The starting design is a helical minibinder of 70 residues, and its target is an antirestriction protein from Enterobacterales.

Target sequence: MNSTMISMQPVCYAAIYVEFFHNRAHVDELFRYWADELSDDYCGGSRHNRATGNPKWEGRRLSNGGFYLTPMSRLTYQVSVAGNGYEGIMTAEAFGITLSLFALCHIAERTEDDQDIHLYHALRNYAREHSESMEIMAAID

Starting binder: MERLSRREARRLLREAFRTGDYERALRVIEALIRQYSPEGEDVNLERVRKHLPPDIFIEALEVLRALRRQ

Modelled complex:
């Protein structure tokens, strides 16, 4: 494992969609699904009528070829994970990384495409270097 | 109810990969899905997905696909 830091570049949501999803149907919905499942603080789920608009999401491109998406509705989110009992408060960036790992795992199983497994690992490597790595890694374990 | 710990699942997956044992890897994945299934209901990944830890499940998928390719 080399010591080279993984850098992050903020990008618009549309850039992620074109670059990583190629407008594949319903893949982006899995990110919103997991945001809703992991945090009651996320306001874009079933509690919000889509007729009033969607919360804004931003993209993050990683220098190792990975990415994540982050909702911009709050500075922090209370996160609860049903499967392992994790409970904690994360910044929006850490929440974005976490929900994106759940989404990418879900995508990888659905698509049976090894690229989606590679995207999971690329993001996981960034998560290990993140200042909130202990929270993120506990949530996904 | 937790019959297979995440640590033990990782160990079994790594051994399945090392020995080329695709059937063992499949059994580990089935066990993971089963232990998160509601009591008395048919196994259904979509129903248990929110309970399934992604880090172990992604490793299981990776092992299965690597064994299938080799």
């Amino acid at each position: 494992m080399n010591s080279t830091m993984i850098s992050m570049q903020p990008v618009c949501y549309a850039a992620i969609y074109v670059e990583f999803f190629h407008n594949r149907a319903h893949v982006d919905e899995l990110f919103r699904y997991w945001a809703d499942e992991l945090s009651d603080d996320y306001c874009g789920g079933s509690r919000h009528n889509r007729a009033t608009g969607n919360p804004k999401w931003e993209g993050r491109r990683l220098s190792n070829g990975g990415f994540y998406l982050t909702p911009m509705s709050r500075l922090t989110y209370q996160v609860s994970v049903a499967g392992n009992g994790y409970e904690g408060i994360m910044t929006a960036e850490a929440f974005g990384i976490t929900l994106s790992l759940f989404a990418l795992c879900h995508i990888a199983e659905r698509t049976e495409d090894d690229q989606d497994i590679h995207l999971y690992h690329a993001l996981r490597n960034y998560a290990r270097e993140h200042s909130e790595s202990m929270e993120i890694m506990a949530a996904i374990d | 109810m937790e019959r297979l710990s995440r640590r033990e699942a990782r160990r079994l997956l790594r051994e399945a990969f090392r020995t080329g044992d695709y059937e063992r890897a499949l059994r580990v994945i089935e066990a993971l899905i089963r232990q998160y299934s509601p009591e008395g209901e048919d196994v259904n990944l979509e129903r248990v997905r929110k309970h399934l830890p992604p880090d172990i499940f992604i490793e299981a998928l990776e092992v299965l696909r690597a064994l299938r390719r080799q």

The binder lays its fourth helix across a largely nonpolar patch formed by the target's F102, C105, A108, I117, Y120 and I140. Its third helix reaches the target's W34, H106 and E109, while arginines on its first helix meet the target's D141. The structures are computed, and every effect on binding is a judgment drawn from those models, with nothing measured. In each round, the substituted residues belong to the binder and the partners they touch belong to the target.

## Round 1: positions 42 and 62

Binder D42 sits in a loop with no steady target contact, while E62, on helix 4, rests against the target's I117 and hydrogen bonds to H121. Do D42→R and E62→Q make a better binder?

No, the two designs are predicted to be on par, so we keep the start. R42 also finds no partner, and Q62 preserves the old contacts. An amide can hydrogen bond much as a carboxylate does, so the charge at 62 seems dispensable.

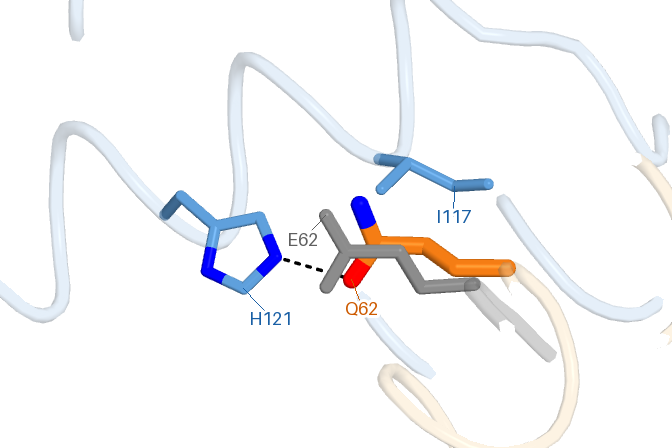
E62→Q beside the target's I117 and H121, with the old side chain gray, the new one orange and target residues blue. These views use one predicted model apiece and draw its polar contacts as dashes; the description keeps to bonds found in a majority of the models.

## Round 2: positions 53, 65 and 68

Loop residue P53 touches the target's D141. On helix 4, R65 hydrogen bonds to the A108 backbone and lies against E112 and I117, while R68 grazes E112. Do P53→A, R65→W and R68→Q help the binder stick?

No, predicted binding gets worse. A53 touches I140 and D141, and Q68 has no steady partner. W65 keeps its neighbors but loses the hydrogen bond, and binder R6 lets go of D141. Removing positive charges beside acidic E112 may contribute.

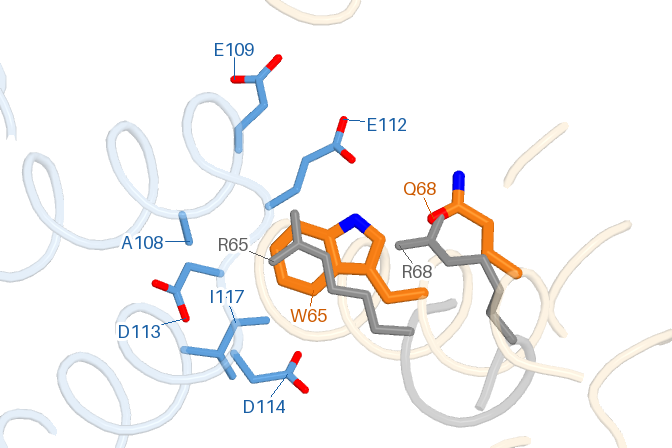
R65→W and R68→Q near the target's A108, E112 and I117.

## Round 3: positions 10, 54 and 69

R10 forms a salt bridge with the target's D141, and R69 with D114. P54, at the start of helix 4, nestles against F102, C105 and I140. Should we expect R10→K, P54→H and R69→A to leave binding intact, or change it?

The prediction changes greatly for the worse, and the binder has no reliable placement. Histidine may be too large and polar for the proline's niche, though alanine also gives up a salt bridge.

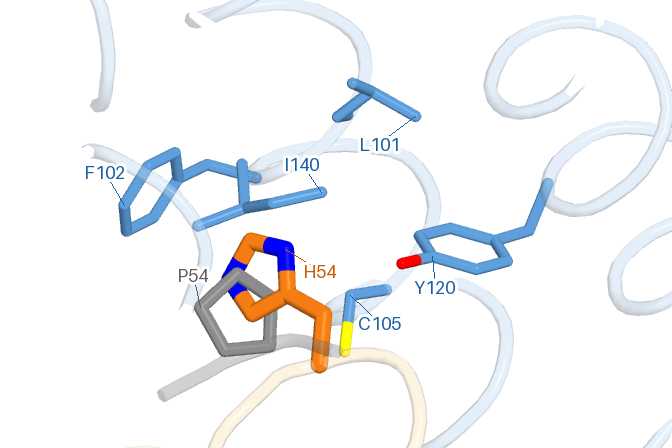
P54→H among the target's F102, C105 and I140.

## Round 4: positions 46, 53 and 65

E46, on helix 3, lies near the like charge of the target's E109. P53 touches D141, and R65 bonds to the A108 backbone. Are E46→L, P53→K and R65→H predicted to strengthen or weaken binding?

They are predicted to weaken it sharply. L46 has no steady contact, K53 touches G83 and D141, and H65 hydrogen bonds to D114 instead of A108. Any relief from repulsion is apparently outweighed, perhaps by losing proline's stiffness or arginine's charge.

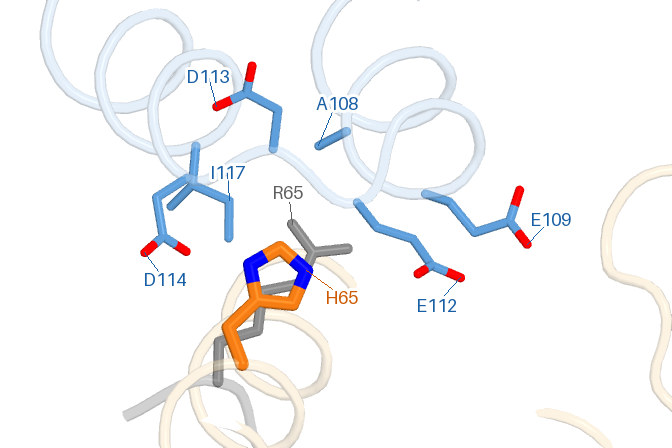
R65→H near the target's E112, D114 and I117.

## Round 5: positions 10, 58 and 62

I58, on helix 4, fits against the target's C105, I117 and Y120. R10 pairs with D141, and E62 bonds to H121. Do R10→Q, I58→F and E62→Y give a better binder than the best design so far?

No, the model rates it far poorer and cannot place it with confidence. Aromatic rings on neighboring helical turns could crowd the interface, and glutamine cannot form a salt bridge.

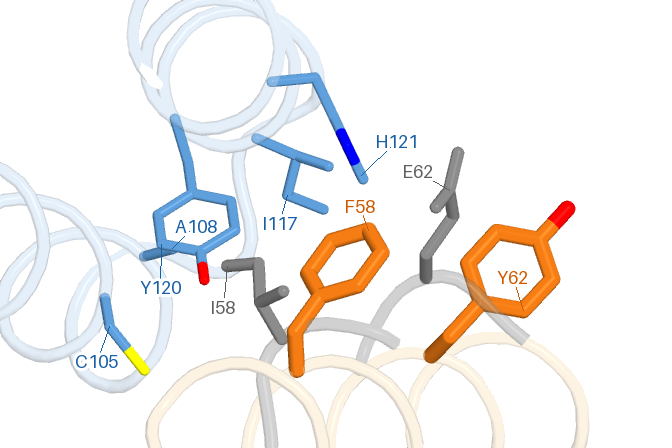
I58→F and E62→Y facing the target's C105, I117, Y120 and H121.

## Round 6: positions 46 and 54

E46 sits near the target's acidic E109, and P54 contacts F102, C105 and I140. Will E46→R and P54→A improve binding?

No, computed binding is much worse, with no dependable pose. Arginine ought to suit an acidic neighbor, so suspicion falls on alanine, which lacks the ring that fills the niche and restrains the backbone. The two effects are not separated, however.

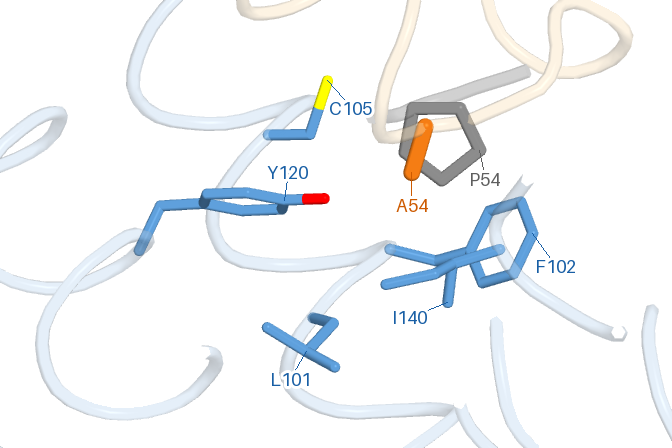
P54→A beside the target's F102, C105 and I140.

## Round 7: positions 54, 58 and 62

Along helix 4, P54 meets the target's F102, C105 and I140, I58 meets C105, I117 and Y120, and E62 bonds to H121. Do P54→I, I58→L and E62→I preserve binding or alter it?

They are expected to harm it badly, and no convincing complex emerges. All the new side chains are hydrophobic, which suggests that the patch needs particular shapes as well. Isoleucine at 62 also cannot make the hydrogen bond.

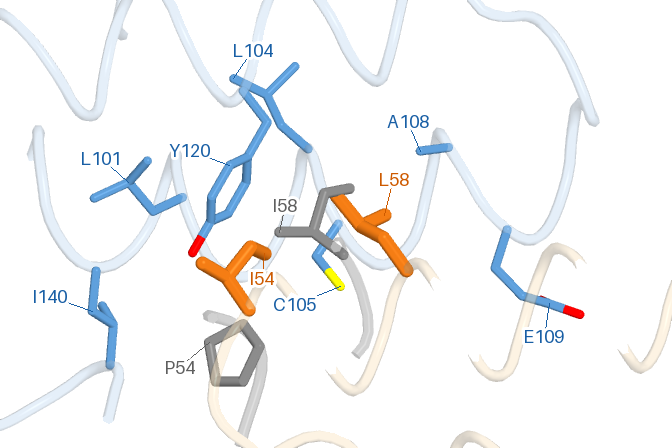
I58→L and P54→I near the target's C105, Y120 and I140, with the variant laid onto the earlier design's pose.

## Round 8: positions 6, 49 and 69

R6 forms a salt bridge with the target's D141, and R69 with D114. R49, on helix 3, touches W34, hydrogen bonds to H106 and pairs with E109. Which way do R6→E, R49→N and R69→A move binding?

They weaken it greatly in the prediction. E6 only brushes G83, N49 scarcely reaches H106 and E109, and A69 has no steady partner. Binder R14 picks up D141, but that probably cannot repay so much charge lost against an acidic surface.

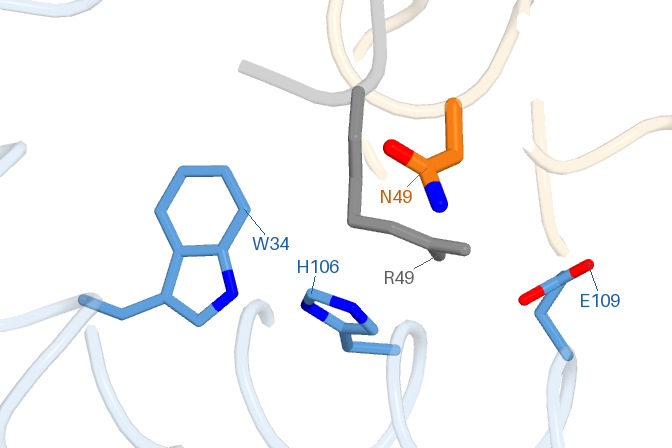
R49→N by the target's W34, H106 and E109.

## Round 9: positions 58 and 65

I58 lies on the target's C105, I117 and Y120, and R65 sits against E112 and I117 while bonding to the A108 backbone. Is the binder better with I58→N and R65→D?

No, it is predicted to be far poorer, without a trustworthy pose. Asparagine would put a polar group on a greasy patch, and aspartate would face acidic E112 and D114. Either could be enough.

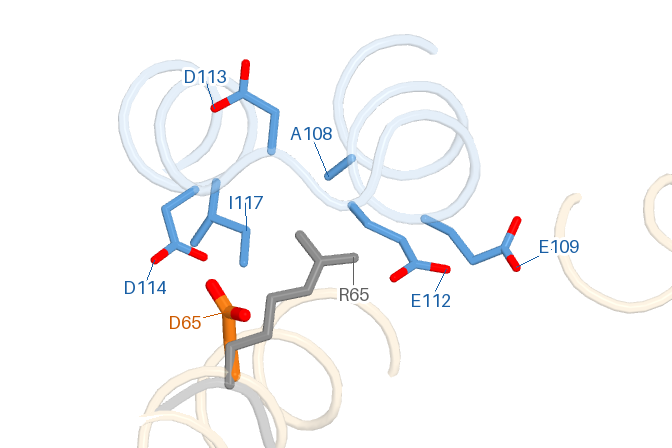
R65→D near the target's E112, D114 and I117, with the variant overlaid on the earlier design's pose.

## Round 10: positions 45, 49 and 65

L45, on helix 3, leans on the target's E109. R49 engages W34, H106 and E109, and R65 bonds to the A108 backbone. Do L45→H, R49→N and R65→M tighten binding?

No, modelled binding falls steeply and the placement becomes uncertain. Asparagine is short and neutral, and methionine has length without charge, so the binder plausibly loses its polar hold around E109 and E112.

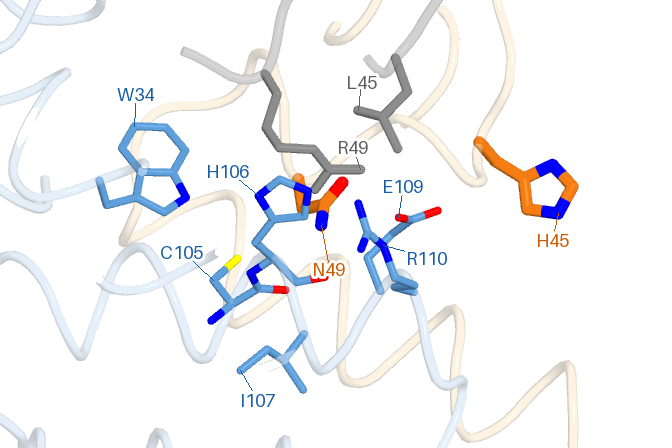
R49→N and L45→H near the target's W34, H106 and E109, with the variant set onto the earlier design's pose.

## Round 11: positions 10, 42 and 65

R10 pairs with the target's D141, D42 has no steady partner, and R65 bonds to the A108 backbone beside E112 and I117. Should R10→K, D42→R and R65→K leave binding as it is, or change it?

They change predicted binding for the better, and all three are carried forward. K10 keeps the salt bridge to D141, where binder R14 replaces R6. K65 hydrogen bonds to the E112 backbone and forms a salt bridge with D114, while R42 stays clear of the target. Lysine may position its charge better at 65, but no substitution can take the credit alone.

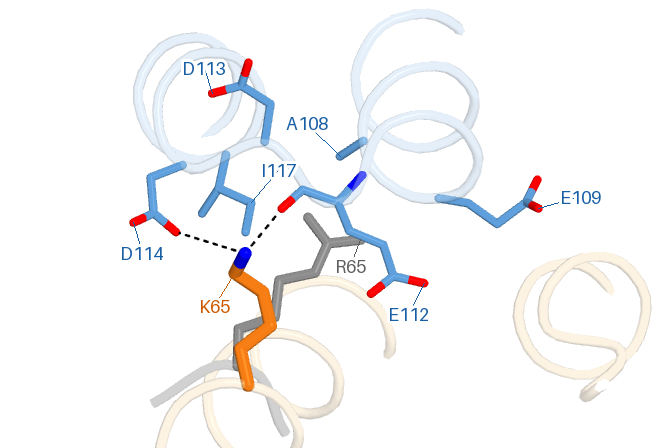
R65→K among the target's A108, E112, D114 and I117.

## Round 12: positions 53 and 54

In the new best design so far, P53 touches the target's D141, and P54 sits against F102, C105, Y120 and I140. Do P53→F and P54→F strengthen binding or weaken it?

The model has them weakening it severely. F53 reaches V81, G83, N84 and F102, but F54 only skims its niche and binder F57 loses C105. New contacts at the edge seem a poor trade for a close fit at the center.

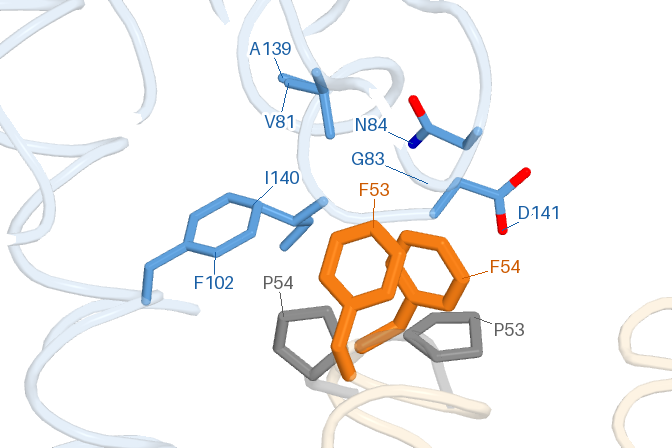
P54→F and P53→F near the target's V81, G83, N84, F102 and I140.

## Round 13: positions 49 and 65

R49 lies along the target's C105, bonds to H106 and pairs with E109, while K65 pairs with D114. Do R49→E and K65→R yield a better binder?

No, the predicted binder is much poorer and has no settled pose. Arginine at 65 was compatible with the starting complex, so the likelier cause is glutamate at 49, which would turn attraction to E109 into repulsion.

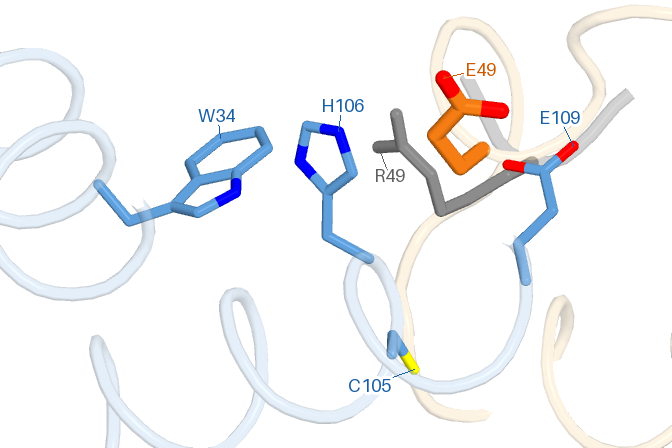
R49→E beside the target's C105, H106 and E109.

## Round 14: positions 5 and 67

Neither S5, in a loop, nor L67, on helix 4, makes steady contact with the target. Do S5→T and L67→A make the binder stick better?

Yes, predicted binding improves, and both join the best design so far. Neither new residue has a steady target partner, so contacts do not explain the gain. A subtle effect on the binder's own fold is possible.

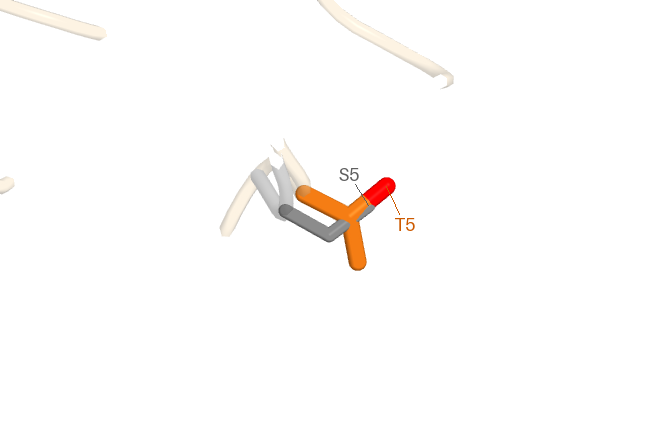
S5→T, with no target residue close enough to be drawn.

## Round 15: positions 61 and 62

L61, on helix 4, now rests on the target's A108, E112 and I117, and E62 touches I117 and bonds to H121. Does binding stay intact with L61→V and E62→A, or does it shift?

It shifts far for the worse in the prediction. V61 touches E109 instead of the former partners, and A62 loses the hydrogen bond and hardly reaches I117. Both side chains are probably too short to cover this surface.

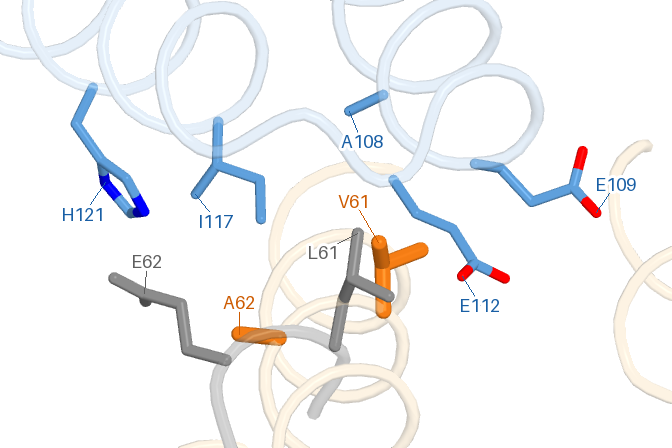
L61→V and E62→A facing the target's A108, E109, I117 and H121.

## Round 16: positions 53 and 62

P53 contacts the target's D141, and E62 contacts I117 and H121. Is binding stronger or weaker with P53→M and E62→H?

It is predicted to be weaker. M53 adds contacts with G83, N84 and F102, but H62 only grazes its partners, and binder K10 trades its salt bridge for a bond to the D141 backbone. The lost bond to H121 and a looser loop may both matter.

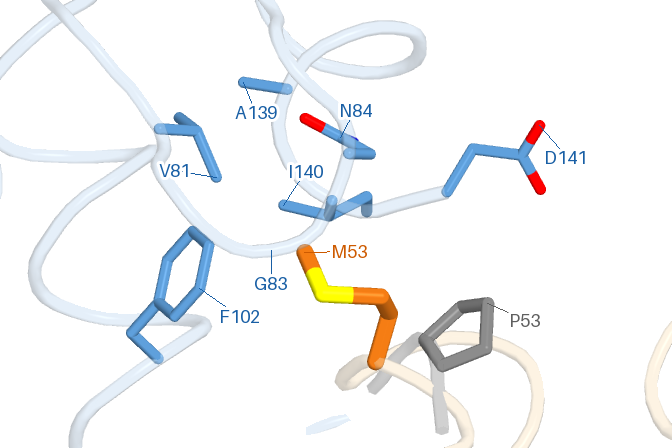
P53→M near the target's G83, N84, F102 and D141.

## Round 17: positions 57, 61 and 65

On helix 4, F57 lies against the target's C105 and E109, L61 covers A108, E112 and I117, and K65 pairs with D114. Do F57→Y, L61→Y and K65→V produce a better binder?

No, it is computed to be far poorer, and its position is unresolved. Tyrosine may be too bulky at 61 or too polar at 57, and valine cannot supply lysine's salt bridge.

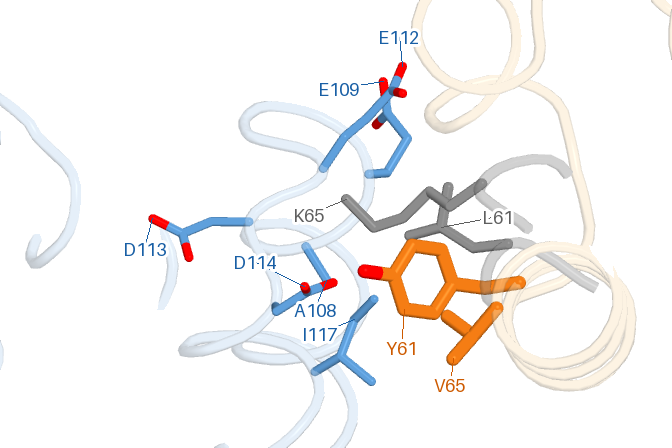
L61→Y and K65→V near the target's A108, E112, D114 and I117, with the variant superimposed on the earlier design's pose.

## Round 18: positions 49 and 55

R49 bonds to the target's H106 and pairs with E109. D55, on helix 4, hydrogen bonds to Y120 and forms a salt bridge with R124. Do R49→E and D55→E improve the binder's grip?

No, predicted binding is much worse. E55 keeps the bonds to Y120 and R124, whereas E49 loses H106 and sets its negative charge beside E109. That points to position 49, though a cost from the longer acid at 55 cannot be excluded.

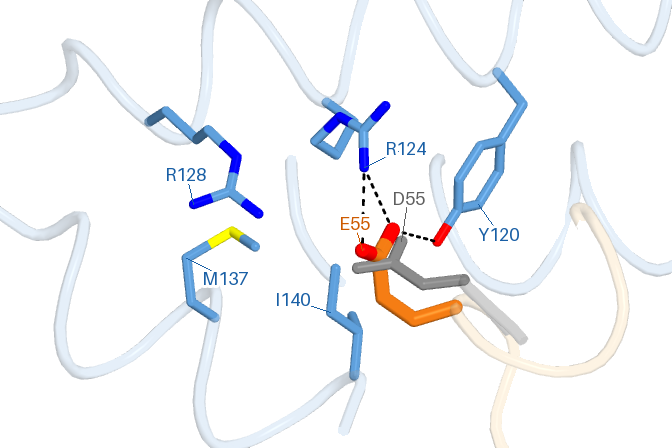
D55→E beside the target's Y120, R124 and I140.

## Round 19: positions 49 and 62

R49 meets the target's C105, H106 and E109, and E62 bonds to H121. Should we expect R49→Q and E62→H to preserve binding or change it?

The prediction is a large change for the worse. Q49 keeps the same neighbors but loses the salt bridge and the bond to H106, and H62 touches I117 without bonding to H121. Mere contact at these positions apparently cannot replace the polar pairings.

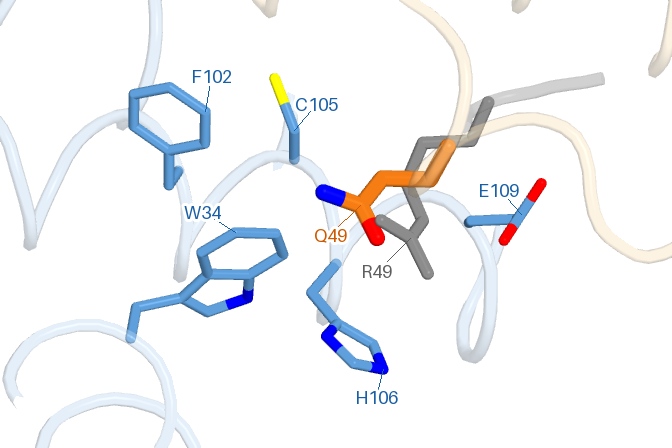
R49→Q among the target's C105, H106 and E109.

## What does this target want from a binder?

The best design overall carries R10→K, D42→R and R65→K from round 11, plus S5→T and L67→A from round 14. It is predicted to bind far better than the start, with a confidently modelled interface.

Final binder: MERLTRREAKRLLREAFRTGDYERALRVIEALIRQYSPEGERVNLERVRKHLPPDIFIEALEVLKAARRQ

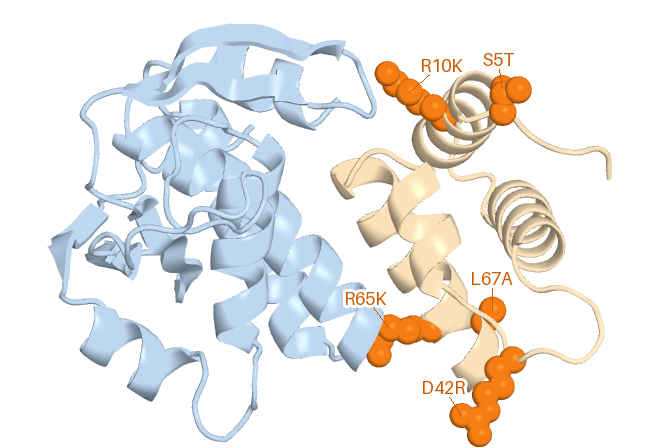
The final complex, with the target pale blue, the binder pale orange and side chains that differ from the start as orange spheres.

The predictions favor a closely fitted nonpolar face on helix 4, where binder P54, F57, I58 and L61 cover the target from F102 and C105 across to I117, Y120 and I140. Every variant that altered this face fared far worse, as did every one that replaced R49, and those replacing P53 also lost ground. Because substitutions always came in groups, these are patterns rather than isolated effects.

Around that face, the predictions favor complementary charge. That means arginine at binder position 49 for the target's H106 and E109, lysine at 65 with R68 and R69 for the target's E112 and D114, and basic residues at 10 and 14 for its D141. Binder D55 answers the target's Y120 and R124, and position 62 suits glutamate or glutamine, either of which bonds to the target's H121.

The models argue against replacing the prolines at 53 and 54, resizing the central side chains or making them polar, and putting neutral or acidic residues at 49 or 65.